Engineer: The target is the phosphocarrier protein HPr from Spirochaetaceae: MREKTITLTNPKGIHARPSAMILKTAENYQSSIQLIKEGEVADAGDIMAILSLGAMHGDEITIRADGPDEDAAIEHLLEVFARRFDDD

The starting binder is a nanobody: EVQLVESGGGLVQPGGSLRLSCAASGFTFGYDLMSWVRQAPGKGLEWVSYIIQEFGIINYADSVKGRFTISRDNSKNTLYLQMNSLRAEDTASYYCARNGEYAPSGFVWGQGTLVTVSS

Predicted starting complex, target first:
Amino acid sequence: MREKTITLTNPKGIHARPSAMILKTAENYQSSIQLIKEGEVADAGDIMAILSLGAMHGDEITIRADGPDEDAAIEHLLEVFARRFDDD
Amino acid sequence: EVQLVESGGGLVQPGGSLRLSCAASGFTFGYDLMSWVRQAPGKGLEWVSYIIQEFGIINYADSVKGRFTISRDNSKNTLYLQMNSLRAEDTASYYCARNGEYAPSGFVWGQGTLVTVSS
Repeated sequence: MREKTITLTNPKGIHARPSAMILKTAENYQSSIQLIKEGEVADAGDIMAILSLGAMHGDEITIRADGPDEDAAIEHLLEVFARRFDDD
Repeated sequence: EVQLVESGGGLVQPGGSLRLSCAASGFTFGYDLMSWVRQAPGKGLEWVSYIIQEFGIINYADSVKGRFTISRDNSKNTLYLQMNSLRAEDTASYYCARNGEYAPSGFVWGQGTLVTVSS
């Protein structure tokens, strides 16, 4: 199991398009992947759970991956967050 | 300005079918999440189905899986909900909703269309 906490930097927060990008990125991996904000846990395969986190610019998000490809999953998701979902 | 207008509601017998429409203006369908949400009399809101077409994402609440189908016609900028095998518990106001701007306040709602399933 691997975790990494980041601060969300995209101006619009995690709305529909970022949620879909997270889900599509996570689908490439066999590891179970979760987003955690203030104790609320959202499975990366559940768009409504991700949206319900209410994650906005400046919020801390923990990305948790657990499985055979957890390192690759974490690194890919960190890159997606670092790109600010391609300017969202 | 984003606007959503629902239509197609009405009275239908159990086992019947209806198709709801949501005419959208002020944006082009794409990466937006478009959804149907319902509110039964005296109850809270329940999401029914959503679609994010450019990602090929479609999902349904367990209570409607296999009976309802969400779809979009991009040439008409219209979202649809095909409702089959209707039951009394499907009685509700049905709202079209869009998320495409900001979390968590990014949803825009229509005025709703009433569906009554009764003998």

With each chain numbered sequentially, where do they meet?

Analyst: The site combines a target loop around Lys12 with helical stretches spanning Ala16 to Lys24 and Ile47 to Leu51. The binder's CDR3 reaches the loop, its CDR2 lies against the helices, and its Leu33, Trp47 and Tyr50 gather around target Met48. Nothing here is measured: every structure and outcome is a computed prediction.

Engineer: Does Pro104Tyr, in CDR3, weaken the interaction?

Analyst: No, the predicted interaction tightens. Tyrosine keeps the proline's contact with target Met56, and binder Glu101 gains a salt bridge to target Lys12. The aromatic ring may suit methionine, or removing proline may let the loop settle differently. This mutant becomes the running best.

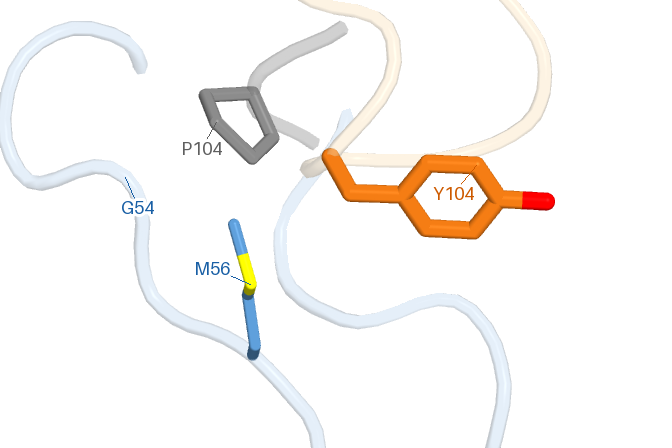
Pro104Tyr beside target Gly54 and Met56, with the old side chain gray, the new one orange and target residues blue. Here and below, any dashes link polar atoms that lie close in one sampled model; some don't hold up in repeat predictions, and the text doesn't count them.

Engineer: Is the mutant with Leu33Tyr in CDR1 and Tyr50His in CDR2 a stronger binder?

Analyst: No, it's predicted to be weaker. Tyr33 spreads over target Ile47, Met48 and Leu51, where leucine touches only Met48. However, His50 keeps only Ile47, and binder Trp47 also loses Met48. Poorer cover of that methionine may be the cost, though neither mutation can be singled out.

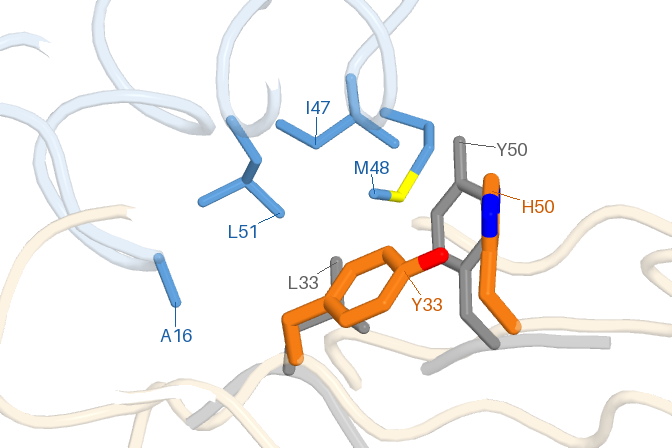
Leu33Tyr and Tyr50His with target Ala16, Ile47, Met48 and Leu51.

Engineer: Can Tyr31Gly, in CDR1, out-bind the running best?

Analyst: Yes, in the prediction it can. The tyrosine rests against target Arg17, while glycine only grazes Ala16 and Arg17, but binder Glu54 now forms a salt bridge with that arginine. Removing the ring plausibly makes room for the charge pair. Gly31 carries forward.

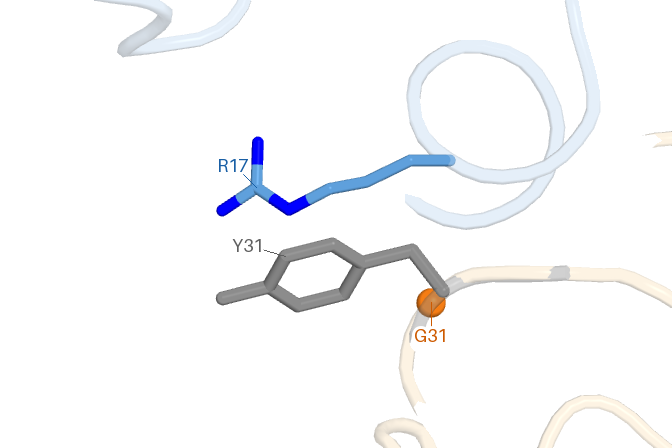
Tyr31Gly next to target Arg17.

Engineer: How would you characterise the effect of Ile57Gln, in CDR2?

Analyst: Very unfavourable: predicted binding suffers badly. Isoleucine lies against target Ala20 and Lys24, and the mutant has no reliable placement on the target. A polar amide probably substitutes poorly against alanine and the hydrocarbon stem of lysine.

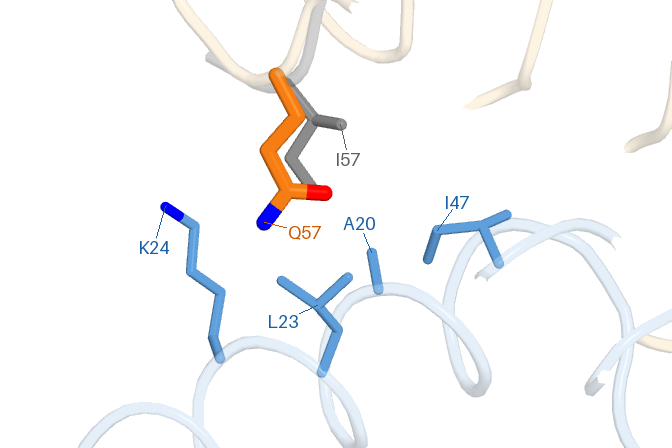
Ile57Gln laid onto the earlier design's pose, near target Ala20, Leu23, Lys24 and Ile47.

Engineer: Does Leu33Val reduce binding?

Analyst: Yes, the predicted reduction is large. Valine touches target Ala16 and Leu51 but gives up leucine's contact with Met48. It is still hydrophobic, so the difference seems to lie in reach and shape.

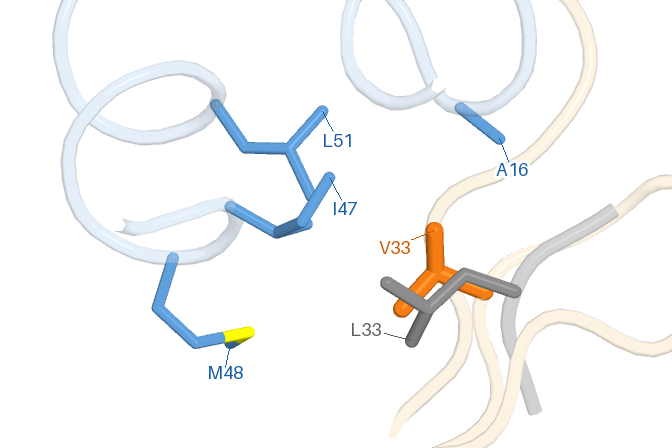
Leu33Val among target Ala16, Ile47, Met48 and Leu51.

Engineer: Do Phe29Ser in CDR1 and Asn99Phe in CDR3 together weaken the interaction?

Analyst: No, it is predicted to tighten. Position 29 has no persistent target contact with either residue. At 99, asparagine's hydrogen bond to the backbone of target Ala16 gives way to a ring against His15, while the Leu51 contact stays. That packing is a plausible cause, but the mutations aren't separated. Both join the running best.

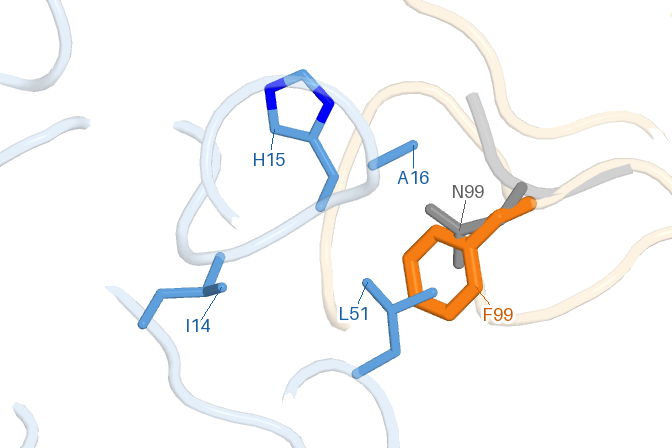
Asn99Phe with target Ile14, His15, Ala16 and Leu51.

Engineer: Is the Glu54Asp mutant, in CDR2, a stronger binder?

Analyst: No, it's expected to bind about as well. The shorter aspartate loses both the packing and the salt bridge with target Arg17. So that bridge looks dispensable here, and it may not be the whole explanation for Tyr31Gly. The running best keeps Glu54.

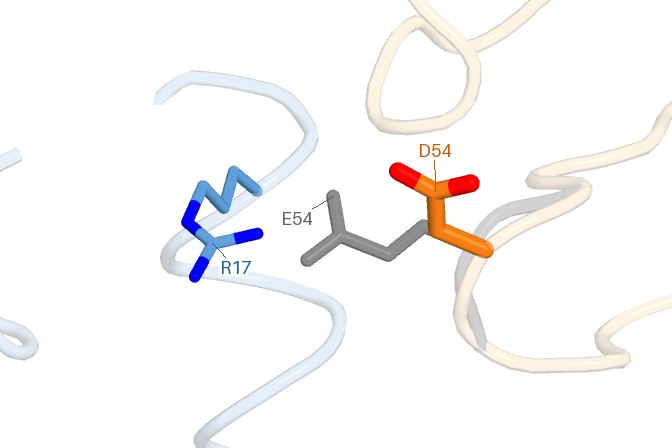
Glu54Asp near target Arg17.

Engineer: Can Glu101Tyr, in CDR3, out-bind the running best?

Analyst: No, it falls short in the prediction. Tyrosine still leans on target Lys12, but the salt bridge to it goes, along with a backbone hydrogen bond to His15. Binder Ile57 picks up target Ile47, which apparently doesn't repay those polar losses.

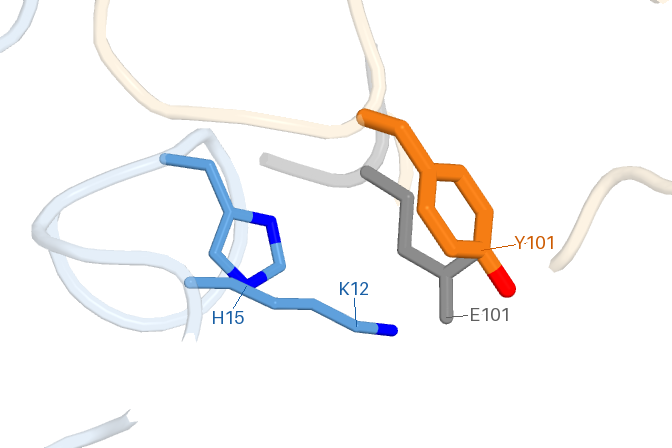
Glu101Tyr beside target Lys12 and His15.

Engineer: What is the effect of Leu33Tyr alone, on the present running best?

Analyst: Strongly unfavourable for predicted binding. Position 33 trades target Met48 for Ala16, and binder Phe99 loses target His15. The larger ring may disturb the neighbouring packing.

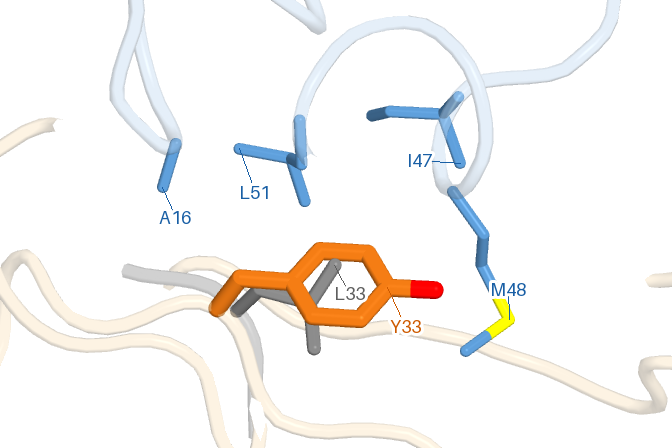
Leu33Tyr with target Ala16, Ile47, Met48 and Leu51.

Engineer: Does combining Phe55Leu in CDR2 with Phe99Trp in CDR3 reduce binding?

Analyst: Yes, sharply, by the prediction. Phe55 spans target Arg17, Ala20, Met21 and Lys24, whereas leucine holds only Arg17. Trp99 keeps target Leu51 but swaps His15 for Ser52. Binder Ile52 moves from target Ala20 and Ile47 to Ala16, and Glu54 loses its salt bridge. The interface rearranges, and either mutation could be responsible.

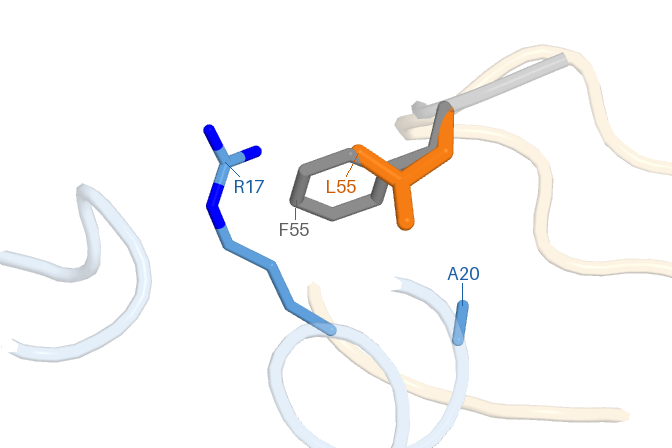
Phe55Leu near target Arg17 and Ala20, with the old binder laid onto the new pose.

Engineer: Does Phe55Asp weaken the interaction?

Analyst: Yes, it greatly weakens the modelled interaction. Aspartate could in principle pair with target Arg17, yet it hardly reaches it, and the ring's broad contact is gone. Binder Leu33 and Tyr50 lose target Met48, and Ile52 loses Ala20. Leu33 finds target Ala16 and Leu51 instead, while binder Val37 meets Met48. This suggests the ring helps seat the whole nanobody.

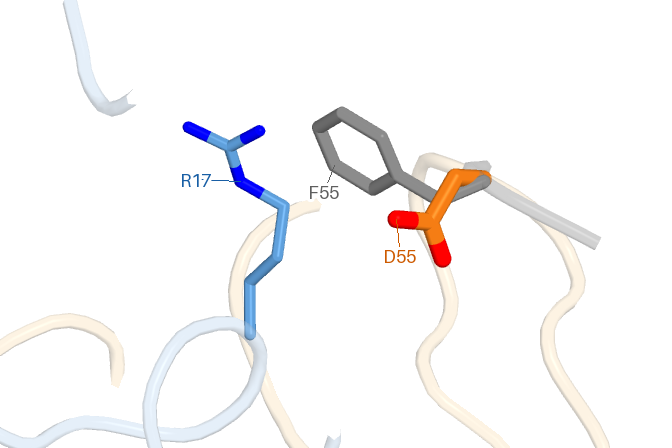
Phe55Asp near target Arg17, with the old binder laid onto the new pose.

Engineer: Is the mutant with Tyr50Arg and Glu101Lys a stronger binder?

Analyst: No, it's predicted to be much weaker, with no dependable binding arrangement. Arginine brings charge to where tyrosine covers hydrophobic target Ile47 and Met48, and lysine replaces the acidic partner of target Lys12 with a like charge. Either could hurt, and their shares are unknown.

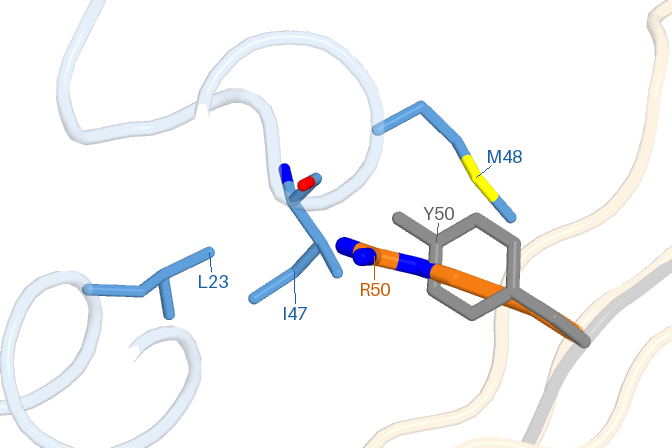
Tyr50Arg laid onto the earlier design's pose, near target Leu23, Ile47 and Met48.

Engineer: Can Thr28Ile, in CDR1, out-bind the running best?

Analyst: No, the prediction is roughly a tie. Neither side chain makes lasting contact with the target, so the added hydrophobic surface probably has nothing to engage. Thr28 stays.

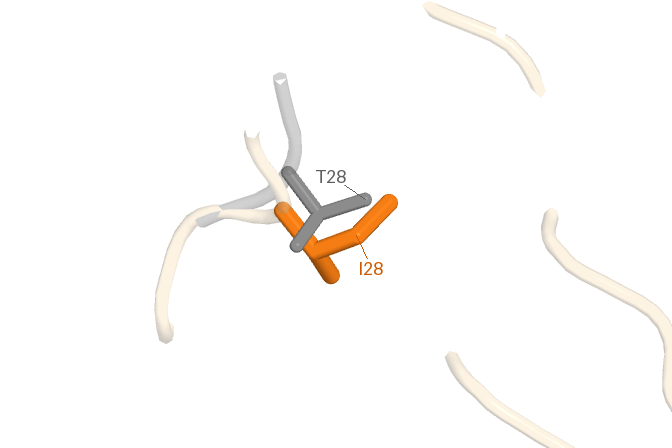
Thr28Ile, with no target residue close enough to be drawn.

Engineer: How does Ile52Met, in CDR2, affect binding?

Analyst: Very unfavourably, according to the prediction. Methionine keeps isoleucine's contacts with target Ala20 and Ile47 and adds Ala16. But binder Phe55 loses target Met21 and Lys24, and Glu54 loses its bridge to Arg17. The longer side chain may gain its own contact by displacing its neighbours.

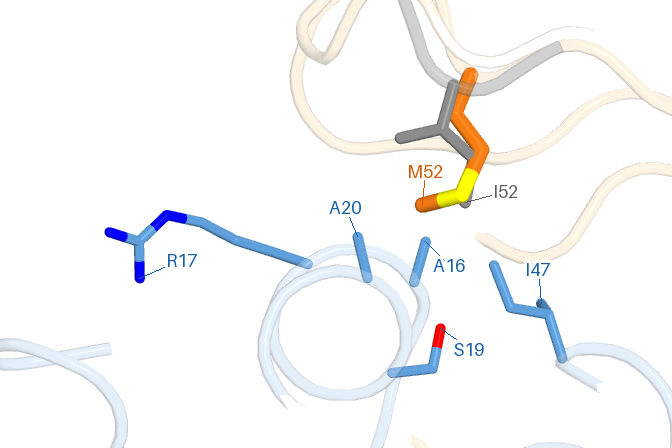
Ile52Met among target Ala16, Arg17, Ser19, Ala20 and Ile47.

Engineer: Does Ile52Pro reduce binding?

Analyst: Yes, predicted binding drops steeply, and no trustworthy pose emerges. Proline may fail to fill isoleucine's space against target Ala20 and Ile47, or its constrained backbone may distort CDR2.

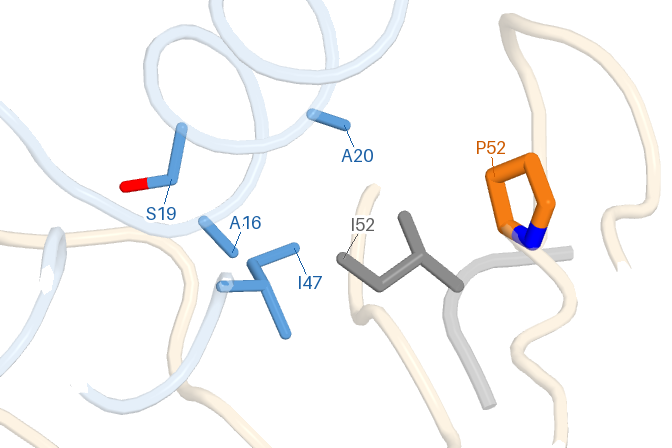
Ile52Pro laid onto the earlier design's pose, near target Ala16, Ser19, Ala20 and Ile47.

Engineer: Does Tyr50Phe weaken the interaction?

Analyst: Yes, the predicted weakening is large. The ring keeps target Ile47 but leaves Met48 for Ala20 and Leu23. Binder Leu33 also leaves Met48, for Ala16 and Ile47, while Ile52 trades Ala20 and Ile47 for Ala16. Only a hydroxyl is removed, and no hydrogen bond from it to the target shows up, so the contacts don't explain why so much shifts.

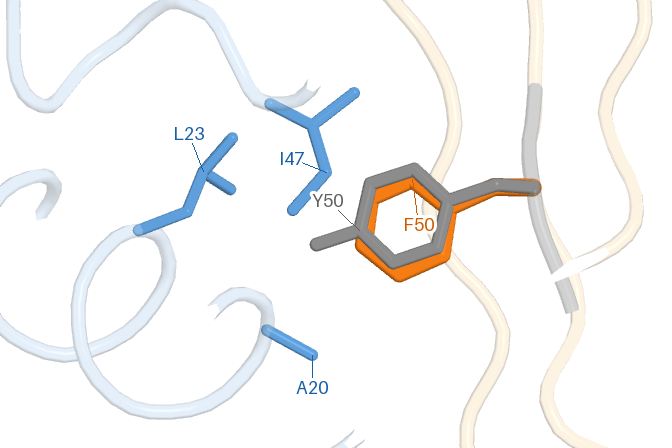
Tyr50Phe near target Ala20, Leu23 and Ile47, with the old binder laid onto the new pose.

Engineer: Is the Leu33Ile mutant a stronger binder?

Analyst: No, it's expected to be far weaker. Isoleucine retains target Met48 and adds Ala16 and Leu51, and binder Phe107 gains Leu51 too. Those contacts don't account for the drop. Since valine and tyrosine also fare badly, leucine's exact shape may matter more than simply touching Met48.

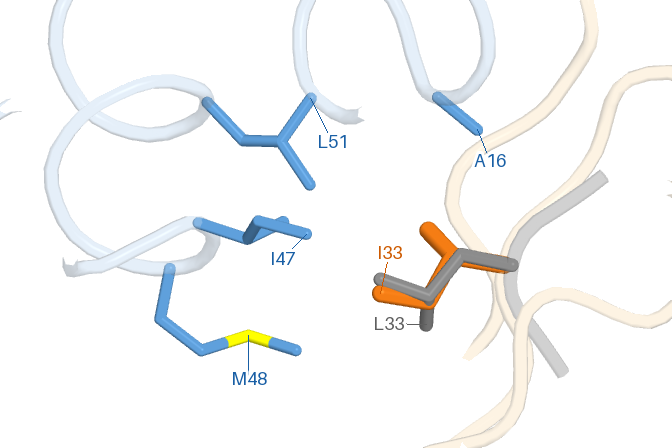
Leu33Ile among target Ala16, Ile47, Met48 and Leu51.

Engineer: Which design is best overall?

Analyst: The one carrying Phe29Ser, Tyr31Gly, Asn99Phe and Pro104Tyr. Its interface is confidently modelled, and it is predicted to bind far better than the start: EVQLVESGGGLVQPGGSLRLSCAASGFTSGGDLMSWVRQAPGKGLEWVSYIIQEFGIINYADSVKGRFTISRDNSKNTLYLQMNSLRAEDTASYYCARFGEYAYSGFVWGQGTLVTVSS

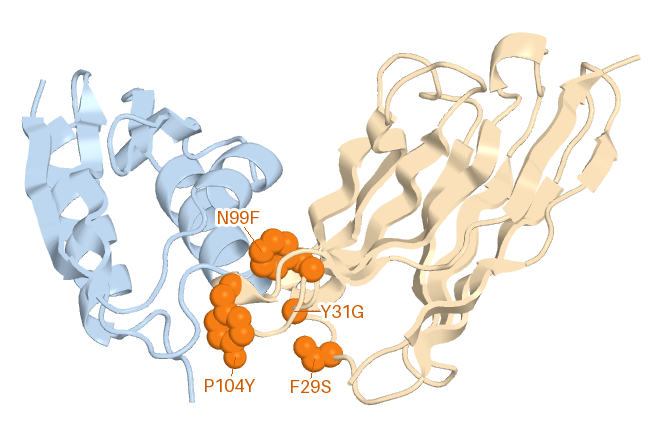
The whole final complex, with the target pale blue, the binder pale orange and side chains that differ from the start as orange spheres.

Engineer: So what does this target want from a binder?

Analyst: The predictions favour a closely fitted hydrophobic centre. Binder Leu33, Trp47, Tyr50 and Phe107 surround target Met48, with Tyr50 also covering Ile47. Along the target helix from Arg17 to Lys24, they favour compact, branched isoleucines at binder positions 52 and 57 and a broad phenylalanine ring at 55.

In CDR3, they favour glutamate at 101 for target Lys12 and tyrosine at 104 against Met56. Phenylalanine at 99 suits target His15 and Leu51, though its gain comes jointly with Ser29. Backbones contribute too: in the final design, binder Gly31 hydrogen-bonds to the backbone of target Arg17, and Ala103 to that of Lys12. Binder positions 28 and 54 tolerate the substitutions tried.

The predictions argue against tyrosine at 31, losing the acid at 101, and polar or charged replacements at 55 and 57. At 33, 50 and 52, even conservative swaps are costly, and extra contacts are no guarantee of a better fit.